The target is an ArsR family transcriptional regulator from Haloferacales.

Target sequence: MLVIENGKTLAEQELFALMSAPAVPDLLRVADEPLTVKELSCRADVPLSTAYREVKRLHEAALFEKSIMVDHSDGRHVAQYHRTFERMEVSVTDDGLRIELAG

Starting binder sequence: SAEEIERAKKELLRLADELRKAVKRGDEKEARRVNRKVKKKLREVGMEKFFFIFKTDPFKNPEAVLAAIKFLENFVNAYLKPQ

Here is the predicted structure of the unmutated complex.
């Protein structure tokens, strides 16, 4: 059984993909404030296409939160993302792999 | 210093490899011993808040253990960069 603390349960396949993606730790590291995917890509030093894919996965897993900002210069709506937690603990328990989020 | 960071990265990756080998051969005592070394090293470099591997029997789901080790390697490579 694979559990993310905060009441979300992921399919094993989704969690394994997330755990095996080397870009995910870099994206989590830089995402302590709302950033666009382009800004995340730049700060994490991750190709833009990779950032789009992994940010979508992170948002679907509730590890990123999406917010909408109106660009002051032209009124366009811009999606921004940030991590939903400050601390993460990865552990193996009797019931399988467990990820606990706090903060 | 950059030298200390690179040394810590190499040690953690070496420990991750030792942990993987112990898990694959079913050596629970060795796996727990190596896991304690990993936790100690993570604490020394300020990464303790991101990782912990065994709370109970590590061999009830060995595929989950191997996945957790891979995640550890990815985190180490991302957080312990020279500069």
């Amino acid at each position: 059984m694979l559990v993310i603390e905060n009441g979300k349960t992921l399919a094993e396949q989704e969690l394994f993909a997330l755990m095996s993606a080397p870009a995910v730790p870099d994206l989590l590291r830089v995402a302590d404030e709302p950033l666009t995917v382009k800004e995340l890509s730049c700060r994490a030093d991750v190709p833009l296409s990779t950032a789009y894919r992994e940010v979508k996965r992170l948002h679907e897993a509730a590890l990123f939160e999406k917010s909408i900002m109106v660009d002051h210069s032209d009124g366009r709506h811009v999606a921004q993302y940030h991590r939903t937690f400050e601390r993460m603990e990865v552990s193996v328990t009797d019931d399988g792999l467990r990820i606990e989020l706090a903060g | 210093s950059a030298e200390e960071i690179e040394r810590a990265k190499k040690e953690l990756l070496r420990l991750a490899d030792e942990l993987r080998k112990a898990v694959k051969r079913g050596d629970e005592k060795e796996a727990r011993r190596v896991n304690r070394k990993v936790k100690k090293k993570l604490r020394e470099v300020g990464m303790e808040k991101f990782f912990f591997i065994f709370k109970t029997d590590p061999f009830k789901n060995p595929e989950a253990v191997l996945a957790a080790i891979k995640f550890l390697e990815n985190f180490v490579n991302a957080y312990l960069k020279p500069q």

All structures and binding effects described here are predicted by computation, and none has been measured.

Trial 1 substitutes F to K at position 50, a binder loop residue that only grazes the target's M88. The result is a predicted gain, and the variant becomes the parent sequence, on which further substitutions are made. K50 lightly touches target E86 and R87, and the pairing between the chains shifts: binder I53 and K55 now form backbone hydrogen bonds with target M88 and V90, replacing those from binder K49 to target M88 and binder I53 to target V92. Lysine may suit this peripheral site better than a hydrophobic ring.

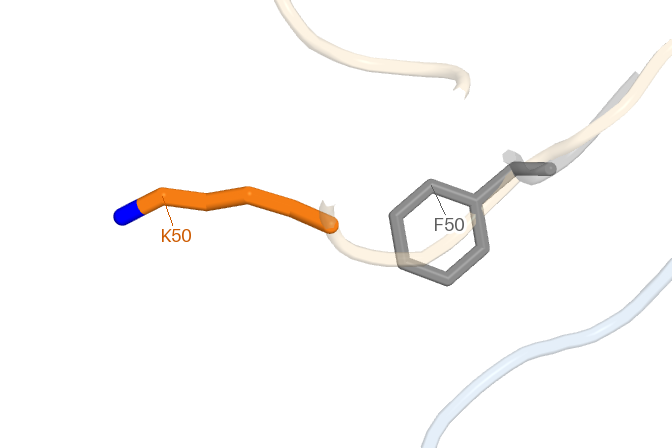
F to K at position 50, with the old binder laid onto the new pose, the old side chain gray and the new orange; target residues, blue in close-ups, are too distant to appear here. Only one of the repeated predictions is pictured each time, with dashes for its possible hydrogen bonds; a bond that most other predictions lack is treated as absent in the text.

Trial 2 combines V to Y at position 65 with Y to Q at position 79. Both lie in the binder's third helix, against target V92 and R29 respectively. A large predicted loss follows, and the parent sequence stays. The variant cannot be placed reliably on the target, so no contacts show which substitution is responsible.

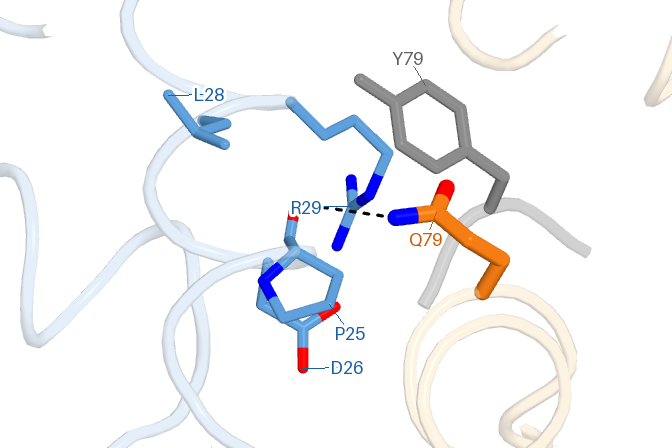
Y to Q at position 79, with target P25, D26, L28 and R29.

Trial 3 makes T to Y at position 56, a loop residue resting on target V92, and K to Q at position 70, a third-helix residue with no stable contact. The pair gives a predicted loss and is dropped. Y56 only brushes target V92 and T93, and the backbone bonds to target M88 and V90 disappear. The ring may be too bulky to sit beside the paired strands.

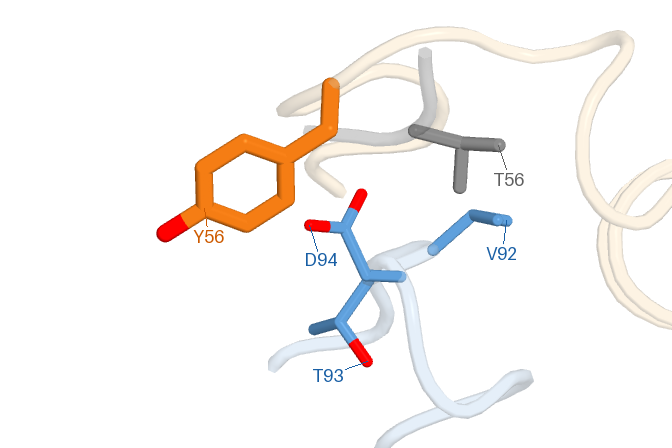
T to Y at position 56, with the old binder laid onto the new pose, near target V92, T93 and D94.

Trial 4 pairs N to D at position 61, in a loop that skims target residues V92 through G96, with F to L at position 75, where the third helix meets target P25 and M88. The predicted loss is large, and neither is kept. No dependable binding arrangement emerges. Leucine may underfill a hydrophobic site, or the new aspartate may repel target D94 and D95.

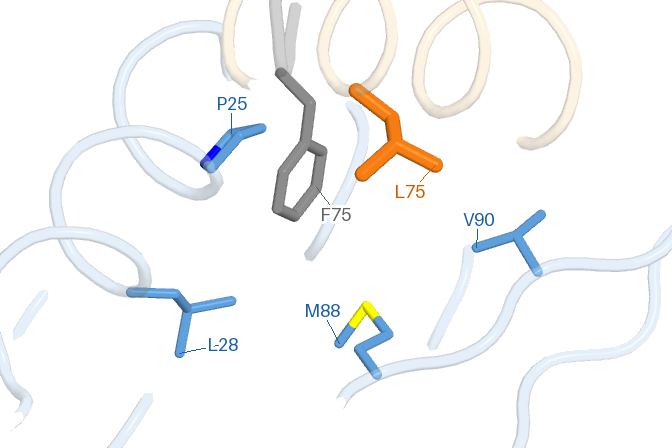
F to L at position 75, with target P25, L28, M88 and V90.

Trial 5 makes F to G at position 51 and F to I at position 71. Binder F51, in a loop, lies against target L28, R83, F85 and E86 and bonds to the backbone of M88; binder F71, in the third helix, contacts target M19, V90 and I99. This brings a large predicted gain, and both enter the parent sequence. G51 keeps the backbone bond, while I71 settles against target F16, M19 and L97. Binder K70 and Y79 also reach target F16 and P25 respectively. Removing bulk may let the helix seat better, though the two effects cannot be separated.

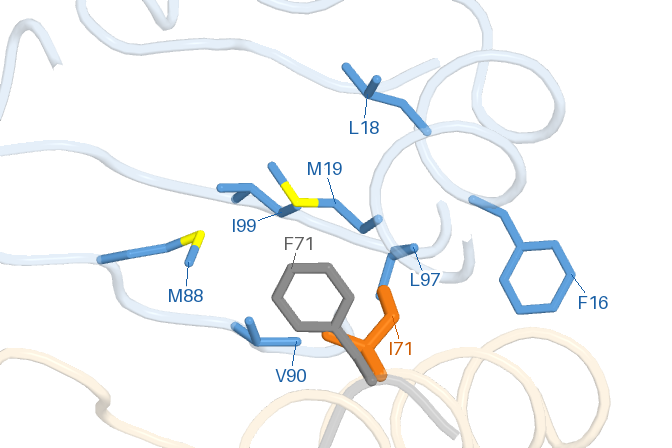
F to I at position 71, among target F16, M19, V90, L97 and I99.

Trial 6 substitutes F to Y at position 54, a strand residue grazing target V90, and A to W at position 78, a third-helix residue that contacts target P25 and D26 and bonds through its backbone to R29. Predicted binding is essentially unchanged, so the parent sequence stays. Y54 meets target V92, and W78 reaches target L28, R29, R83 and F85. The binder shifts, its G51 and I53 now pairing with target V90 and V92, apparently trading one fit for a comparable one.

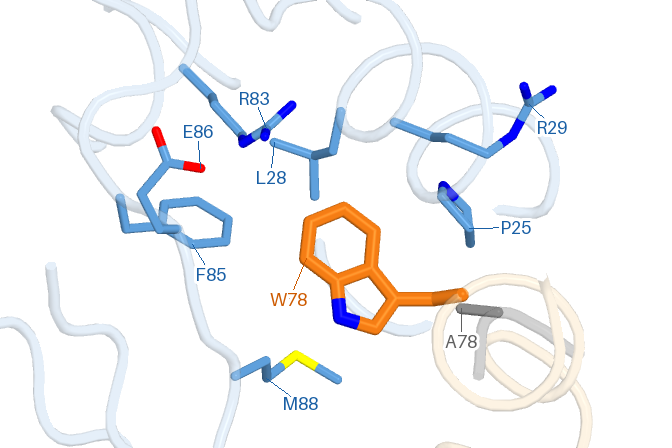
A to W at position 78, with the old binder laid onto the new pose, near target L28, R29, R83 and F85.

Trial 7 makes I to K at position 53 and Y to I at position 79. Binder I53 pairs with the backbone of target M88 and V90 and leans on E89, while binder Y79 covers target P25 and R29. The outcome is a predicted loss, and both are discarded. K53 preserves its position's contacts, but I79 hardly reaches target R29, and binder K55 loses its salt bridge to target E89. The missing aromatic surface is a plausible cause.

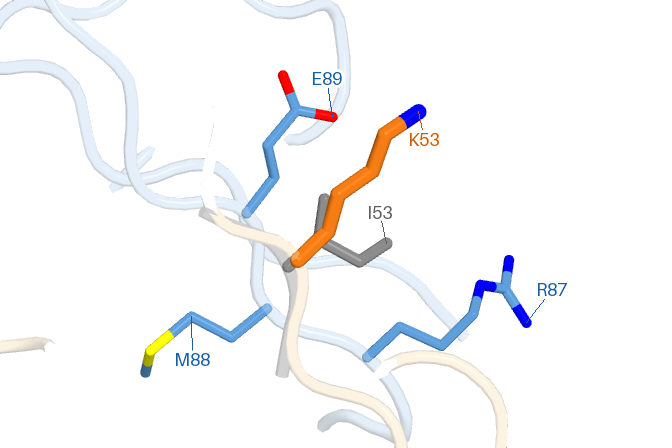
I to K at position 53, beside target R87, M88 and E89.

Trial 8 combines T to V at position 56, which by now has no stable contact, with A to Q at position 67, a third-helix residue against target F16. A predicted gain carries both into the parent sequence. V56 lies across target V90, S91 and V92, Q67 stays on target F16, and binder N61 gains hydrogen bonds to the backbone of target T93 and D94. Exchanging threonine's hydroxyl for a methyl probably suits the target's valines, although the glutamine may contribute.

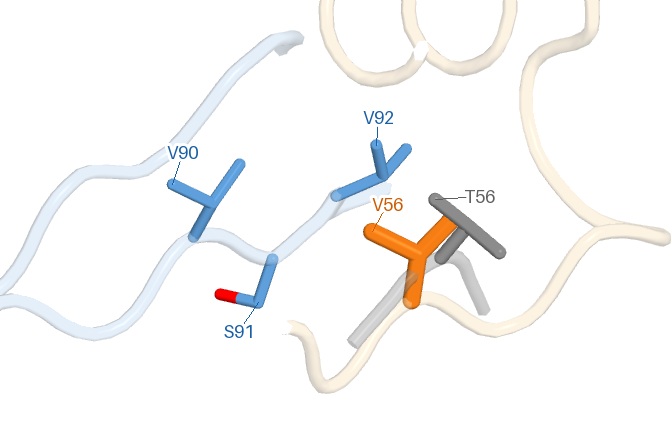
T to V at position 56, beside target V90, S91 and V92.

Trial 9 substitutes D to E at position 17, in the binder's first helix, without a lasting target contact. There is no appreciable predicted change, and it is not retained. E17 also makes no stable contact, so this conservative exchange probably has little to act on.

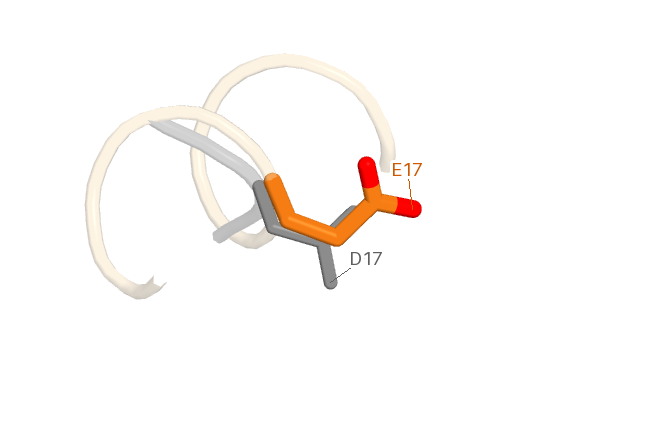
D to E at position 17, with no target residue near enough to draw.

Trial 10 reverses a charge with K to E at position 70, which rests on target F16. Predicted binding holds level, and the parent sequence keeps lysine. E70 touches the same ring, suggesting that charge matters little here.

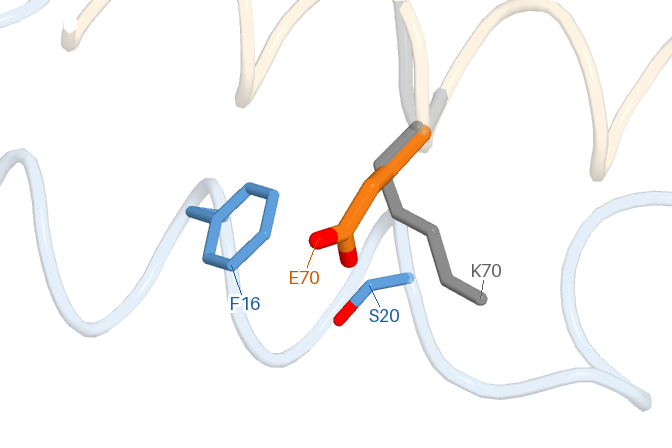
K to E at position 70, with target F16 and S20.

Trial 11 makes I to F at position 53, alongside target M88, E89 and V90, and A to L at position 78, against target P25, D26 and R29. Together they cause a large predicted loss and are dropped. F53 keeps the strand pairing and adds target R87, but L78 retains only target P25, and binder Y79 loses its hold on target P25 and R29. Leucine may push the helix end away. Size alone is not the explanation, since tryptophan is tolerated here when the binder shifts.

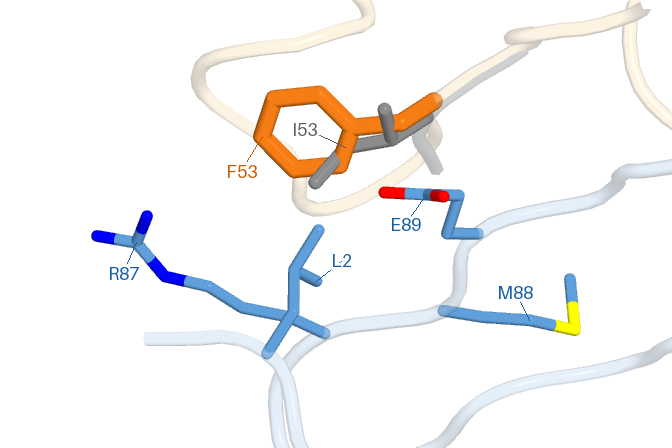
I to F at position 53, with target L2, R87, M88 and E89.

Trial 12 substitutes V to E at position 65, next to target V92. Neither a gain nor a loss is predicted, and valine stays. E65 only skims target V92 and binder V56 leaves target V90, but binder K55 recovers its salt bridge with target E89, which may compensate.

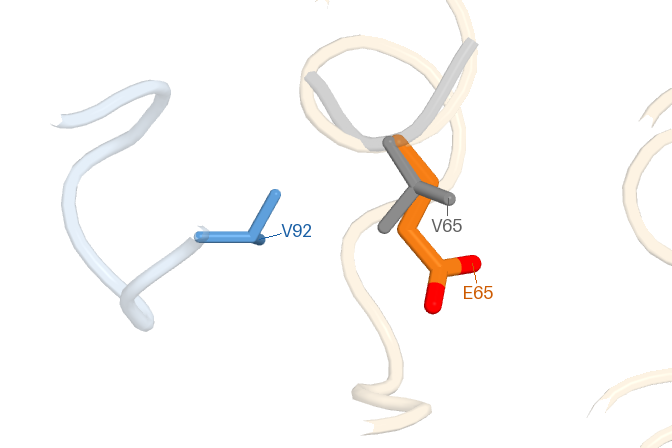
V to E at position 65, beside target V92.

Trial 13 pairs V to G at position 56, which spans target V90 through V92, with F to D at position 75, which sits among target M19, P25, L28 and M88. The variant shows a large predicted loss and is set aside. It has no reliable placement on the target. Burying a carboxylate among nonpolar residues is likely costly, and glycine removes a hydrophobic contact as well.

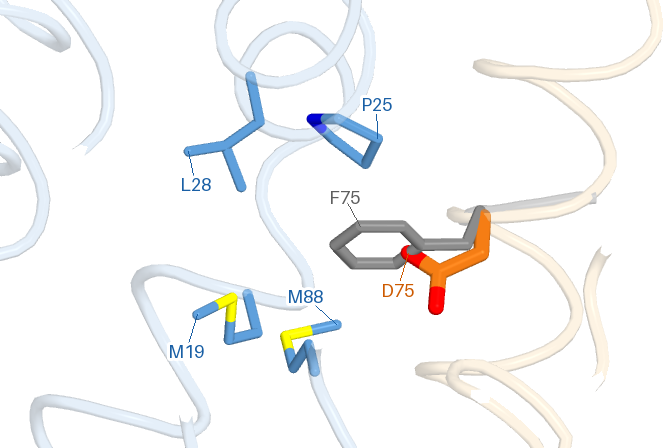
F to D at position 75, with the variant laid onto the parent's pose, among target M19, P25, L28 and M88.

Trial 14 makes N to S at position 35, a second-helix residue without stable contacts, and K to Q at position 50, which brushes target E86. Predicted binding is about the same, and neither is adopted. Both new residues behave like the old ones, while binder K55 bridges to target E89. Position 50 seems not to need a positive charge.

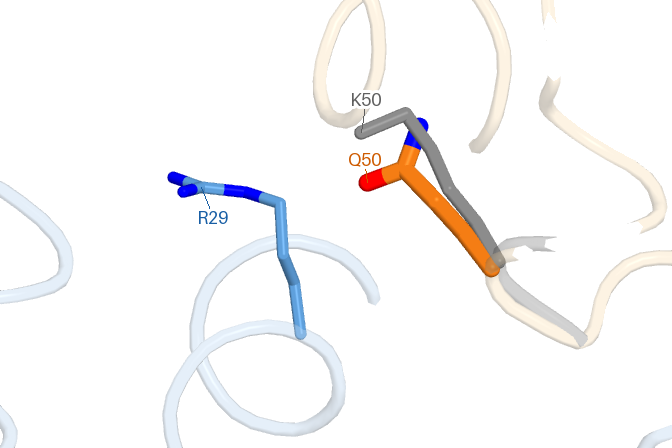
K to Q at position 50, with target R29.

Trial 15 combines G to F at position 51, whose only contact is a backbone bond to target M88, with Q to I at position 67, on target F16. A large predicted loss leaves the parent sequence in place. F51 adds side-chain contacts with target F85, E86 and M88, and I67 adds target L97. However, binder V56 leaves target V90, and binder N61 loses its bonds to target T93 and D94. Read with trial 5, this suggests that a ring at position 51 disturbs the wider fit, though neither trial isolates it.

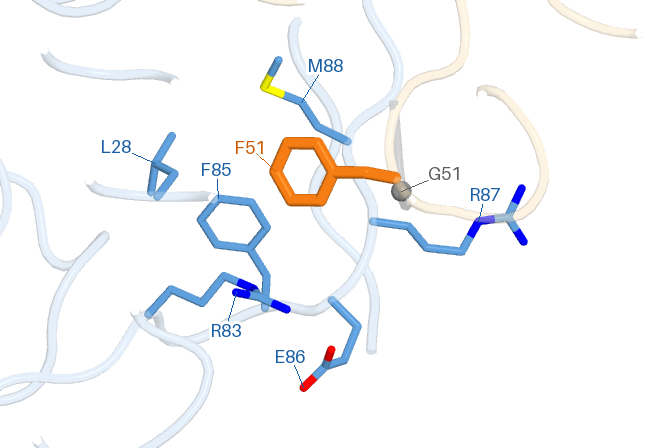
G to F at position 51, near target L28, F85, E86 and M88.

Trial 16 substitutes P to S at position 58, a loop residue with no lasting contact, and K to G at position 70, on target F16. Little changes in predicted binding, and the parent sequence stands. S58 bonds to the backbone of target V92 and to D94, while G70 leaves target F16 and binder V56 loses target V90 and S91. The new and lost contacts may cancel.

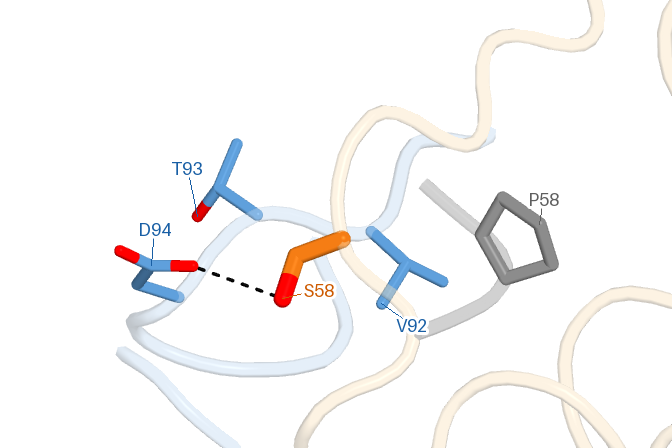
P to S at position 58, with the old binder laid onto the new pose, beside target V92, T93 and D94.

Trial 17 makes V to I at position 56, over target V90 through V92, and Y to F at position 79, against target P25 and R29. The result is a predicted loss, and neither is kept. F79 holds the same contacts, but I56 merely grazes target V92, and binder N61 and N74 lose hydrogen bonds to target T93 and A21 respectively. Isoleucine may be too long for this site, although the missing tyrosine hydroxyl could also matter.

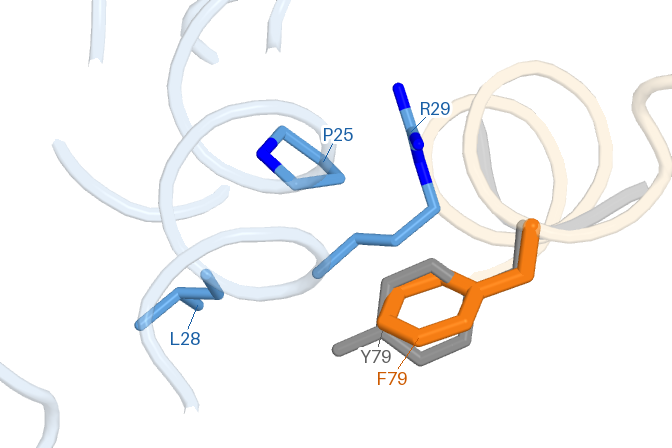
Y to F at position 79, with target P25, L28 and R29.

The best design overall carries K50, G51, V56, Q67 and I71 from trials 1, 5 and 8, and shows a large predicted gain over the start.

Final binder sequence: SAEEIERAKKELLRLADELRKAVKRGDEKEARRVNRKVKKKLREVGMEKKGFIFKVDPFKNPEAVLQAIKILENFVNAYLKPQ

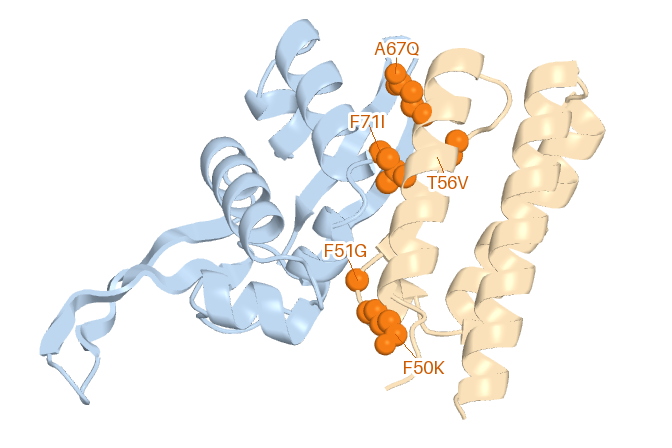
The whole final complex, with the target pale blue, the binder pale orange and the side chains that differ from the start as orange spheres.

The predictions favor a binder that pairs a strand with the target's M88 to V90 and lays a helix across the hydrophobic surface formed by target F16, M19, P25 and L28. Binder positions 51, 53 and 55 supply the backbone bonds. Around them, the favored combination is a polar residue at 50, glycine at 51, a compact valine at 56, and an asparagine at 61 that bonds to the target backbone. On the binder's helix, it is isoleucine at 71, a hydrogen-bonding asparagine at 74, phenylalanine at 75, a small alanine at 78, and tyrosine at 79 against target P25 and R29. Binder positions 17, 65 and 70 each accept glutamate with little predicted effect.

The predictions disfavor variants with a ring at binder position 51, glycine or a residue larger than valine at 56, a smaller or charged residue at 75, leucine at 78, or a replacement for tyrosine at 79. Each of these warnings comes from paired substitutions, so the share belonging to any one position remains an inference.